The starting design is an 87-residue helical minibinder set against a DUF1840 domain-containing protein from Photobacterium. None of these binders has been made or tested, so every structure and binding effect is a prediction.

Target: MLITFHSKGSSDITMFGDIAQQLIHMMGFCETVPGAIREEDIAQALTNLKDDITKAKQETKQDDMTADSSLESNPLDADLDDDEFEPEICLSVRAMPLITLLESALNEKSYVMWE

Starting design: SDEEIVLRILKKLAKKVKNLKPAAALEKLEYYISNLLNQFNMEIVLRGLKKVFKEYRDELSEEIRKIFEKIIRDIEETVERRRKKNN

Backbone model:
Amino acid sequence: MLITFHSKGSSDITMFGDIAQQLIHMMGFCETVPGAIREEDIAQALTNLKDDITKAKQETKQDDMTADSSLESNPLDADLDDDEFEPEICLSVRAMPLITLLESALNEKSYVMWE
Amino acid sequence: SDEEIVLRILKKLAKKVKNLKPAAALEKLEYYISNLLNQFNMEIVLRGLKKVFKEYRDELSEEIRKIFEKIIRDIEETVERRRKKNN
Repeated sequence: MLITFHSKGSSDITMFGDIAQQLIHMMGFCETVPGAIREEDIAQALTNLKDDITKAKQETKQDDMTADSSLESNPLDADLDDDEFEPEICLSVRAMPLITLLESALNEKSYVMWE
Repeated sequence: SDEEIVLRILKKLAKKVKNLKPAAALEKLEYYISNLLNQFNMEIVLRGLKKVFKEYRDELSEEIRKIFEKIIRDIEETVERRRKKNN
């Protein structure tokens, strides 16, 4: 199942349902589809999601330096060329499109919905 | 063209996932395909994915084939739903 997130002033973000519902749960909201987050709840949703991501990054920092490796080699094509060094697809990387949409919604004072 | 870019990425992705355990293959497929869906027209991504799956089908385990088929079906259903909305 694909889930698409909408917010006024942002491009739509499409994700697969399993990861999208996990991220909605981490924001502290009901995973029902369709669903929405009211304007007044966006800041809390964003804080909840970022806190979980920070916690995950802290847990991987001990042994794995690849958590922040993507800044230099960010094209999808380049990532796939590296057979020997395979970047981990950590939660922060998977959540980034949704985080960007939530930050935009907070700035625009808009609600967010998904279907 | 966008279709050539999408095909190049999907071919590389198929080569990577064919040697992975099913859970890891699912994770990589969902990550890269969702990013493609957000950068390119969904119908272009769908066509490319079908073409690459057909090309690499015999190199994939049955479990990974089922993952590809599920992903393709999910995208097809979304395309059809969007066409209905435009009527």

The binder's helix 1 lies along the target's acidic stretch from Leu76 to Asp82. Helix 2 crosses the target's Phe16, Ile89 and Arg94, while helix 4 meets its Met1, Leu2, Thr4 and Glu115. Each round mutates the parent sequence, the best binder so far, and only mutations that come out ahead are carried forward.

## Round 1: position 75

What does I75W do in helix 4? It brings a large predicted loss. Ile75 rests against the target's Leu2, but with tryptophan no reliable binding arrangement emerges. The bulky ring probably does not fit.

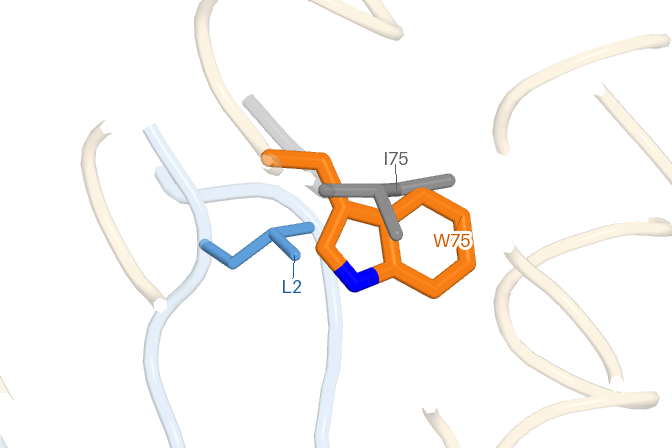
I75W beside the target's Leu2, with the old side chain gray, the new one orange and target residues blue. Here and below, any dashes link polar atoms that lie close in one sampled model; some don't hold up in repeat predictions, and the text doesn't count them.

## Round 2: position 30

How does E30L fare in helix 2? It is predicted to bind worse. Leucine keeps contact with the target's Phe16, adds Ile19 and removes a negative charge near Asp18. It also gives up the salt bridge to Arg94, which seems to matter more.

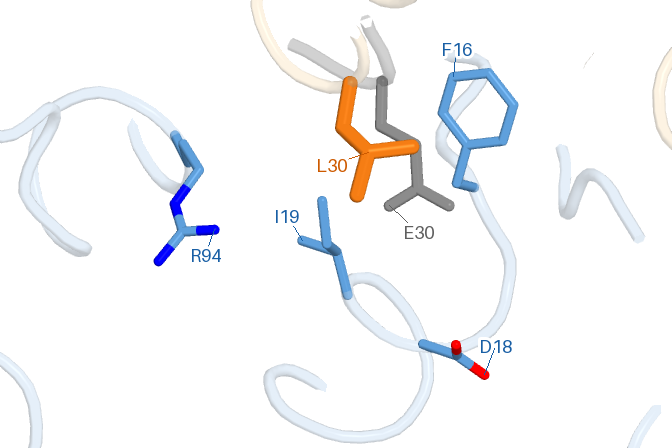
E30L with the target's Phe16, Asp18, Ile19 and Arg94.

## Round 3: positions 27 and 37

What follows from E27D/L37I in helix 2? The pair is predicted to be neutral. Residue 37 moves from the target's Leu2 to Thr14. Asp27 takes over Glu30's salt bridge to the target's Arg94, which may preserve the balance.

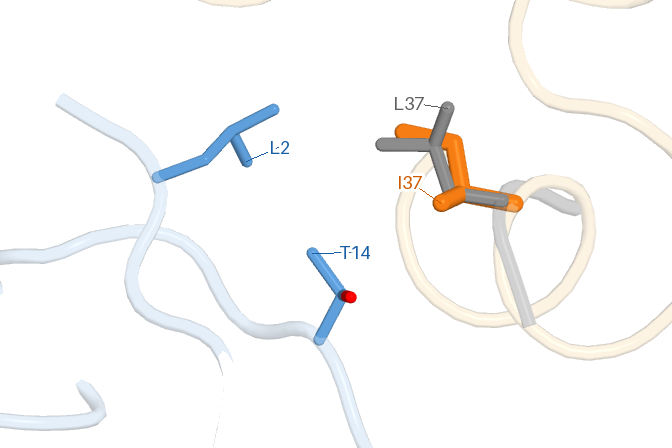
L37I with the target's Leu2 and Thr14.

## Round 4: position 30

What about reversing a charge with E30R? This is expected to reduce affinity. Arginine still touches the target's Phe16, but pairs with Asp18 in place of Arg94. Both replacements of Glu30 lose the Arg94 bridge, suggesting that it is the more valuable pairing.

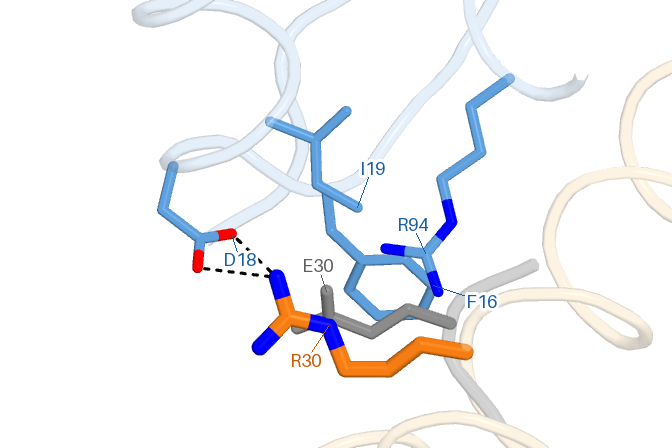
E30R with the target's Phe16, Asp18, Ile19 and Arg94.

## Round 5: position 12

How does K12G affect helix 1? Predicted binding is about the same. Glycine gives up salt bridges to the target's Asp77 and Asp81, along with contact with Leu80. These links apparently add little, perhaps because water competes for exposed charges.

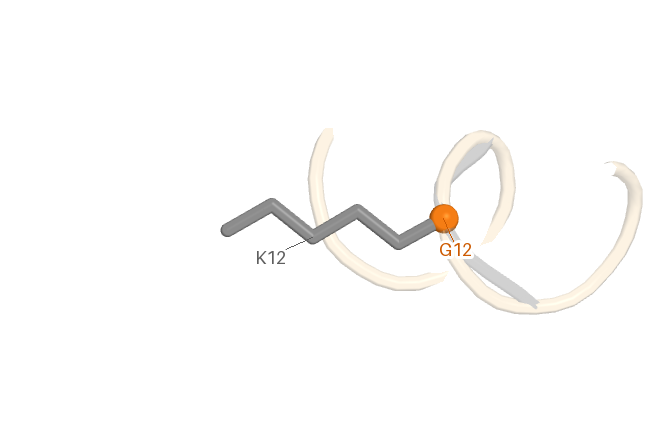
K12G, with the old binder overlaid on the new pose and no target residue near enough to draw.

## Round 6: position 24

What does A24L do in helix 2? It yields a predicted gain and joins the parent sequence. Alanine makes no lasting contact, whereas leucine reaches the target's Glu88, plausibly covering the nonpolar part of its side chain. The binder's Glu27 also settles against Glu88, and its Lys16 pairs with Glu86.

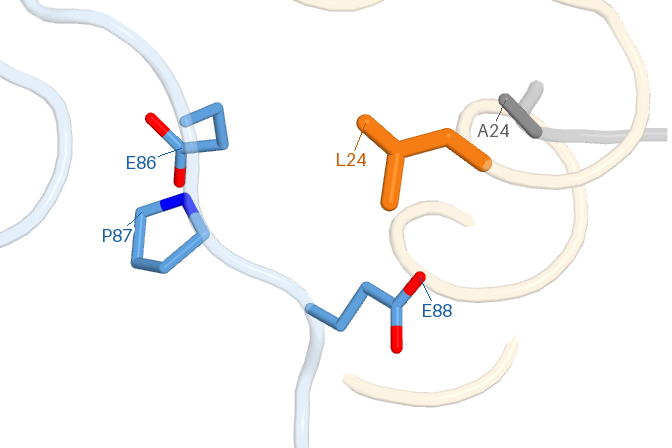
A24L with the target's Glu86, Pro87 and Glu88.

## Round 7: positions 13 and 37

How does L13F/L37S compare? It comes out behind in the prediction. In helix 1, Phe13 loses leucine's faint contact with the target's Leu80. In helix 2, the small, polar Ser37 only grazes the target's Leu2, which leucine covered. Either mutation could be responsible.

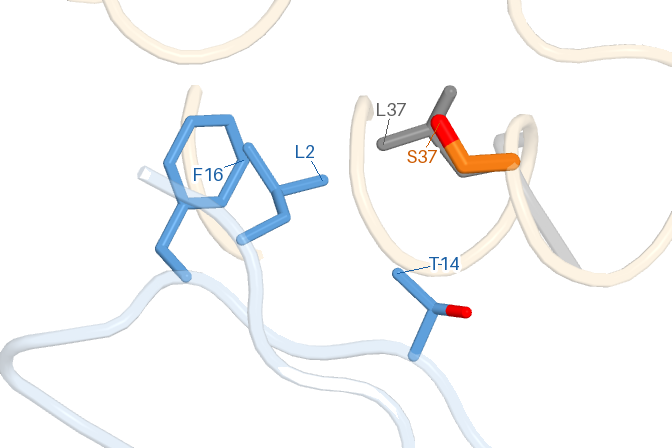
L37S with the target's Leu2, Thr14 and Phe16.

## Round 8: position 27

What does E27D do alone? It is predicted to be deleterious. In this parent sequence, Glu27 lies against the target's Glu88, Ile89 and Arg94 and hydrogen-bonds to the Ile89 backbone. Aspartate trades all this for a salt bridge to Arg94, apparently a poor exchange.

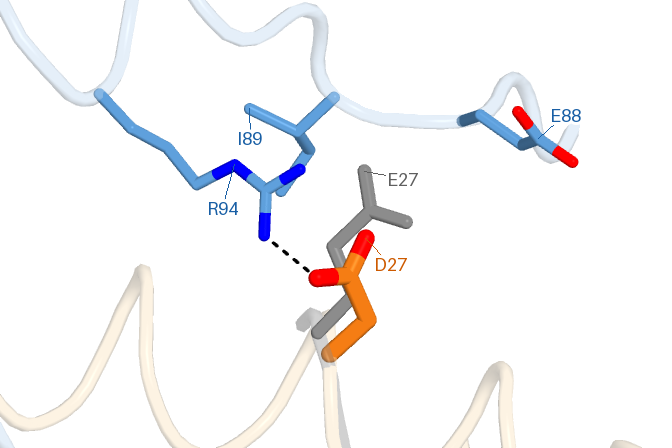
E27D with the target's Glu88, Ile89 and Arg94.

## Round 9: position 47

Does R47E in helix 3 matter? It leaves the prediction essentially unchanged. Neither side chain keeps contact with the target, which probably explains why the charge reversal is tolerated.

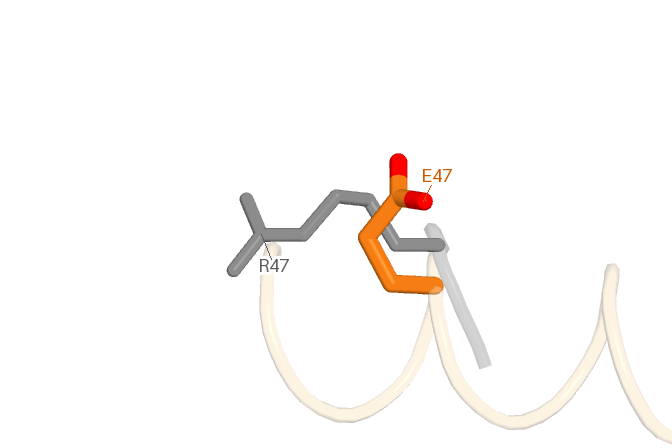
R47E, with no target residue near enough to draw.

## Round 10: position 27

How does E27R fare? The result is a predicted loss. Arginine merely brushes the target's Ile89 and Arg94, and the binder's Leu24 lets go of Glu88. As with aspartate, the hydrogen bond to the Ile89 backbone disappears, a plausible shared cause.

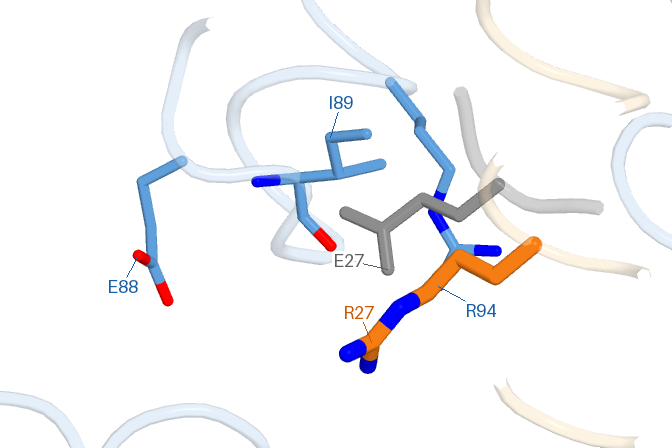
E27R with the target's Glu88, Ile89 and Arg94.

## Round 11: position 28

What comes of K28Y in helix 2? It is expected to enhance affinity and enters the parent sequence. Like lysine, tyrosine touches the target's Glu86 and Ile89 and hydrogen-bonds to the Pro87 backbone. The salt bridge to Glu86 goes, but a broad, rigid ring may cover this loop better than a flexible chain.

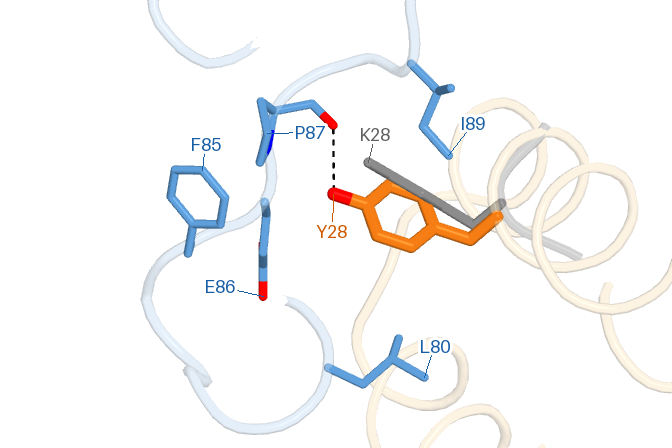
K28Y with the target's Leu80, Phe85, Glu86, Pro87 and Ile89.

## Round 12: positions 33 and 35

What does I33E/N35Q do in helix 2? The pair is predicted to bind far worse. Gln35 sits more fully against the target's Leu76 than asparagine did, and Glu33 still touches Phe16. Burying a charge against that nonpolar ring is a likely cost, though neither mutation is tried alone.

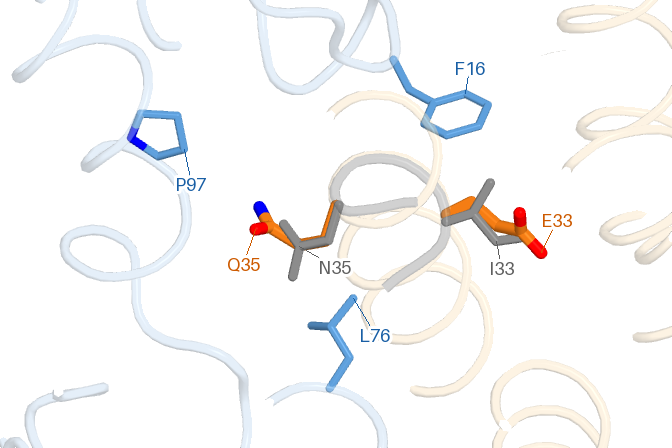
I33E/N35Q with the target's Phe16, Leu76 and Pro97.

## Round 13: position 9

How does I9E affect helix 1? It is predicted to be neutral. Glutamate drops isoleucine's contacts with the target's Leu76 and Asp77, and the binder's Lys12 loses its salt bridges. Again, this part of the helix seems to contribute little.

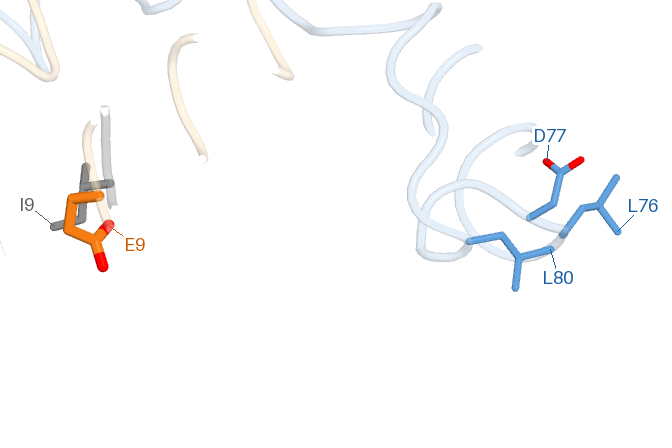
I9E with the target's Leu76, Asp77 and Leu80.

## Round 14: position 16

What happens with K16A in helix 1? It is predicted to bind worse. Lysine lies against the target's Leu80 and hydrogen-bonds to the backbone of Asp82 and Phe85. Alanine only skims Phe85 and the binder shifts, so the long side chain may help position it.

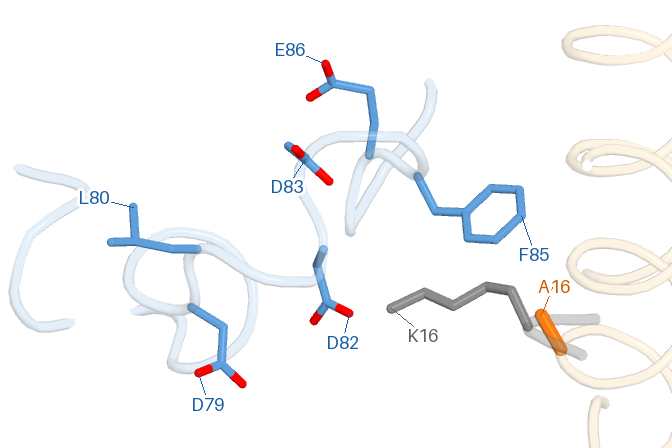
K16A with the target's Leu80, Asp82, Phe85 and neighbors.

## Round 15: position 13

What is the effect of L13N? Affinity is expected to fall. The polar asparagine loses leucine's contact with the target's Leu80, the binder shifts, and neighboring helix 1 residues release Asp77 and Leu80.

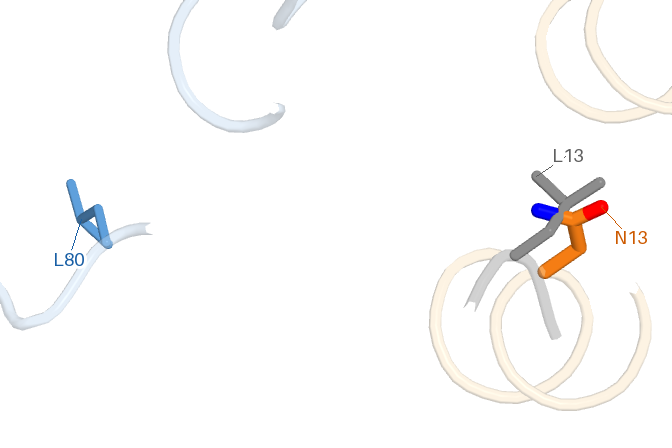
L13N beside the target's Leu80.

## Round 16: position 13

And L13F alone? It comes out far behind in the prediction. Phenylalanine also loses the target's Leu80 despite being nonpolar, so leucine's shape may be what counts. Similar contacts vanish without penalty in round 5, however, so they do not explain a drop this large.

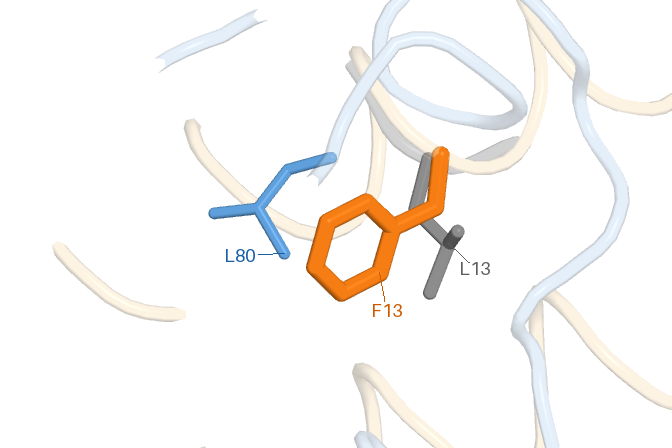
L13F beside the target's Leu80.

## Round 17: positions 16 and 32

How does K16F/Y32V fare? It gives a predicted loss. Phe16 on the binder makes none of lysine's backbone hydrogen bonds, and in helix 2, Val32 loses tyrosine's contacts with the target's Leu76 and Leu80. Both residues leave the interface, and their effects cannot be separated.

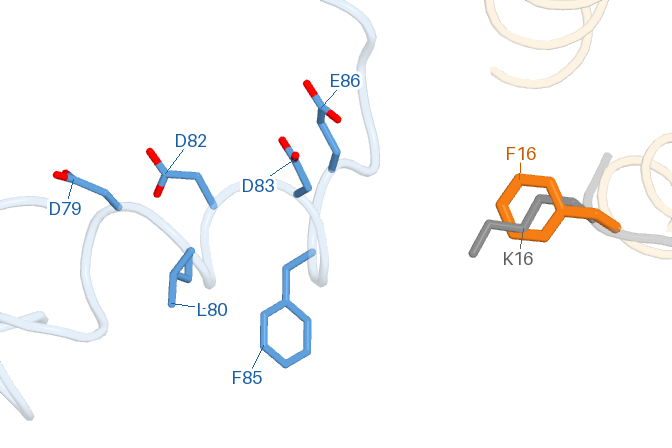
K16F with the target's Leu80, Asp82, Phe85 and neighbors.

## Round 18: positions 12 and 27

What does K12R/E27N bring? The pair comes out ahead in the prediction and is kept. Arg12 loses lysine's links to the target's Asp77, Leu80 and Asp81. Asn27 keeps the hydrogen bond to the target's Ile89 backbone, nestles against that residue and removes a negative charge near Glu88. That relief may explain the gain, but neither mutation is isolated.

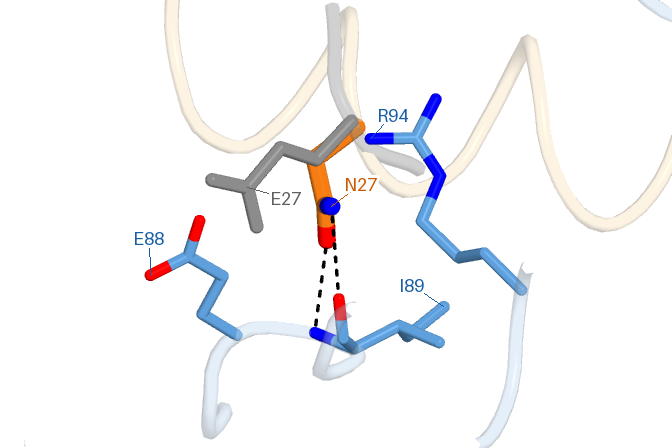
E27N with the target's Glu88, Ile89 and Arg94.

## What the target asks of a binder

The best design carries K12R/A24L/E27N/K28Y. It is predicted to bind far better than the start, with a confidently modelled interface.

Final design: SDEEIVLRILKRLAKKVKNLKPALALNYLEYYISNLLNQFNMEIVLRGLKKVFKEYRDELSEEIRKIFEKIIRDIEETVERRRKKNN

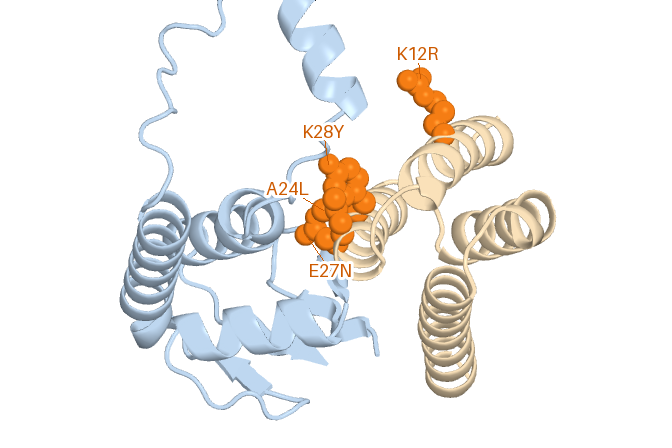
The final complex, with the target pale blue, the binder pale orange and side chains that differ from the start as orange spheres.

The predictions favor a close fit between helix 2 and the target's loop from Glu86 to Ile89: leucine at binder position 24, tyrosine at 28 and, tentatively, an uncharged residue at 27 that hydrogen-bonds to the backbone. They also favor glutamate at 30, paired with the target's Arg94.

The binder's Ile33, Ser34 and Ile71 surround the target's Phe16, and its Leu37 and Thr78 cover Leu2, surfaces that appear to suit uncharged side chains. Binder residues Tyr31, Asn38, Asp74, Arg82 and Lys85 also keep their contacts, but are never varied.

Binder positions 9, 12 and 47 tolerate the changes tried. Leu13 and Lys16 are best retained, although neither holds a steady contact in the final model. The predictions argue against tryptophan at 75, aspartate or arginine alone at 27 and, less certainly, a charge at 33 or a small polar residue at 37.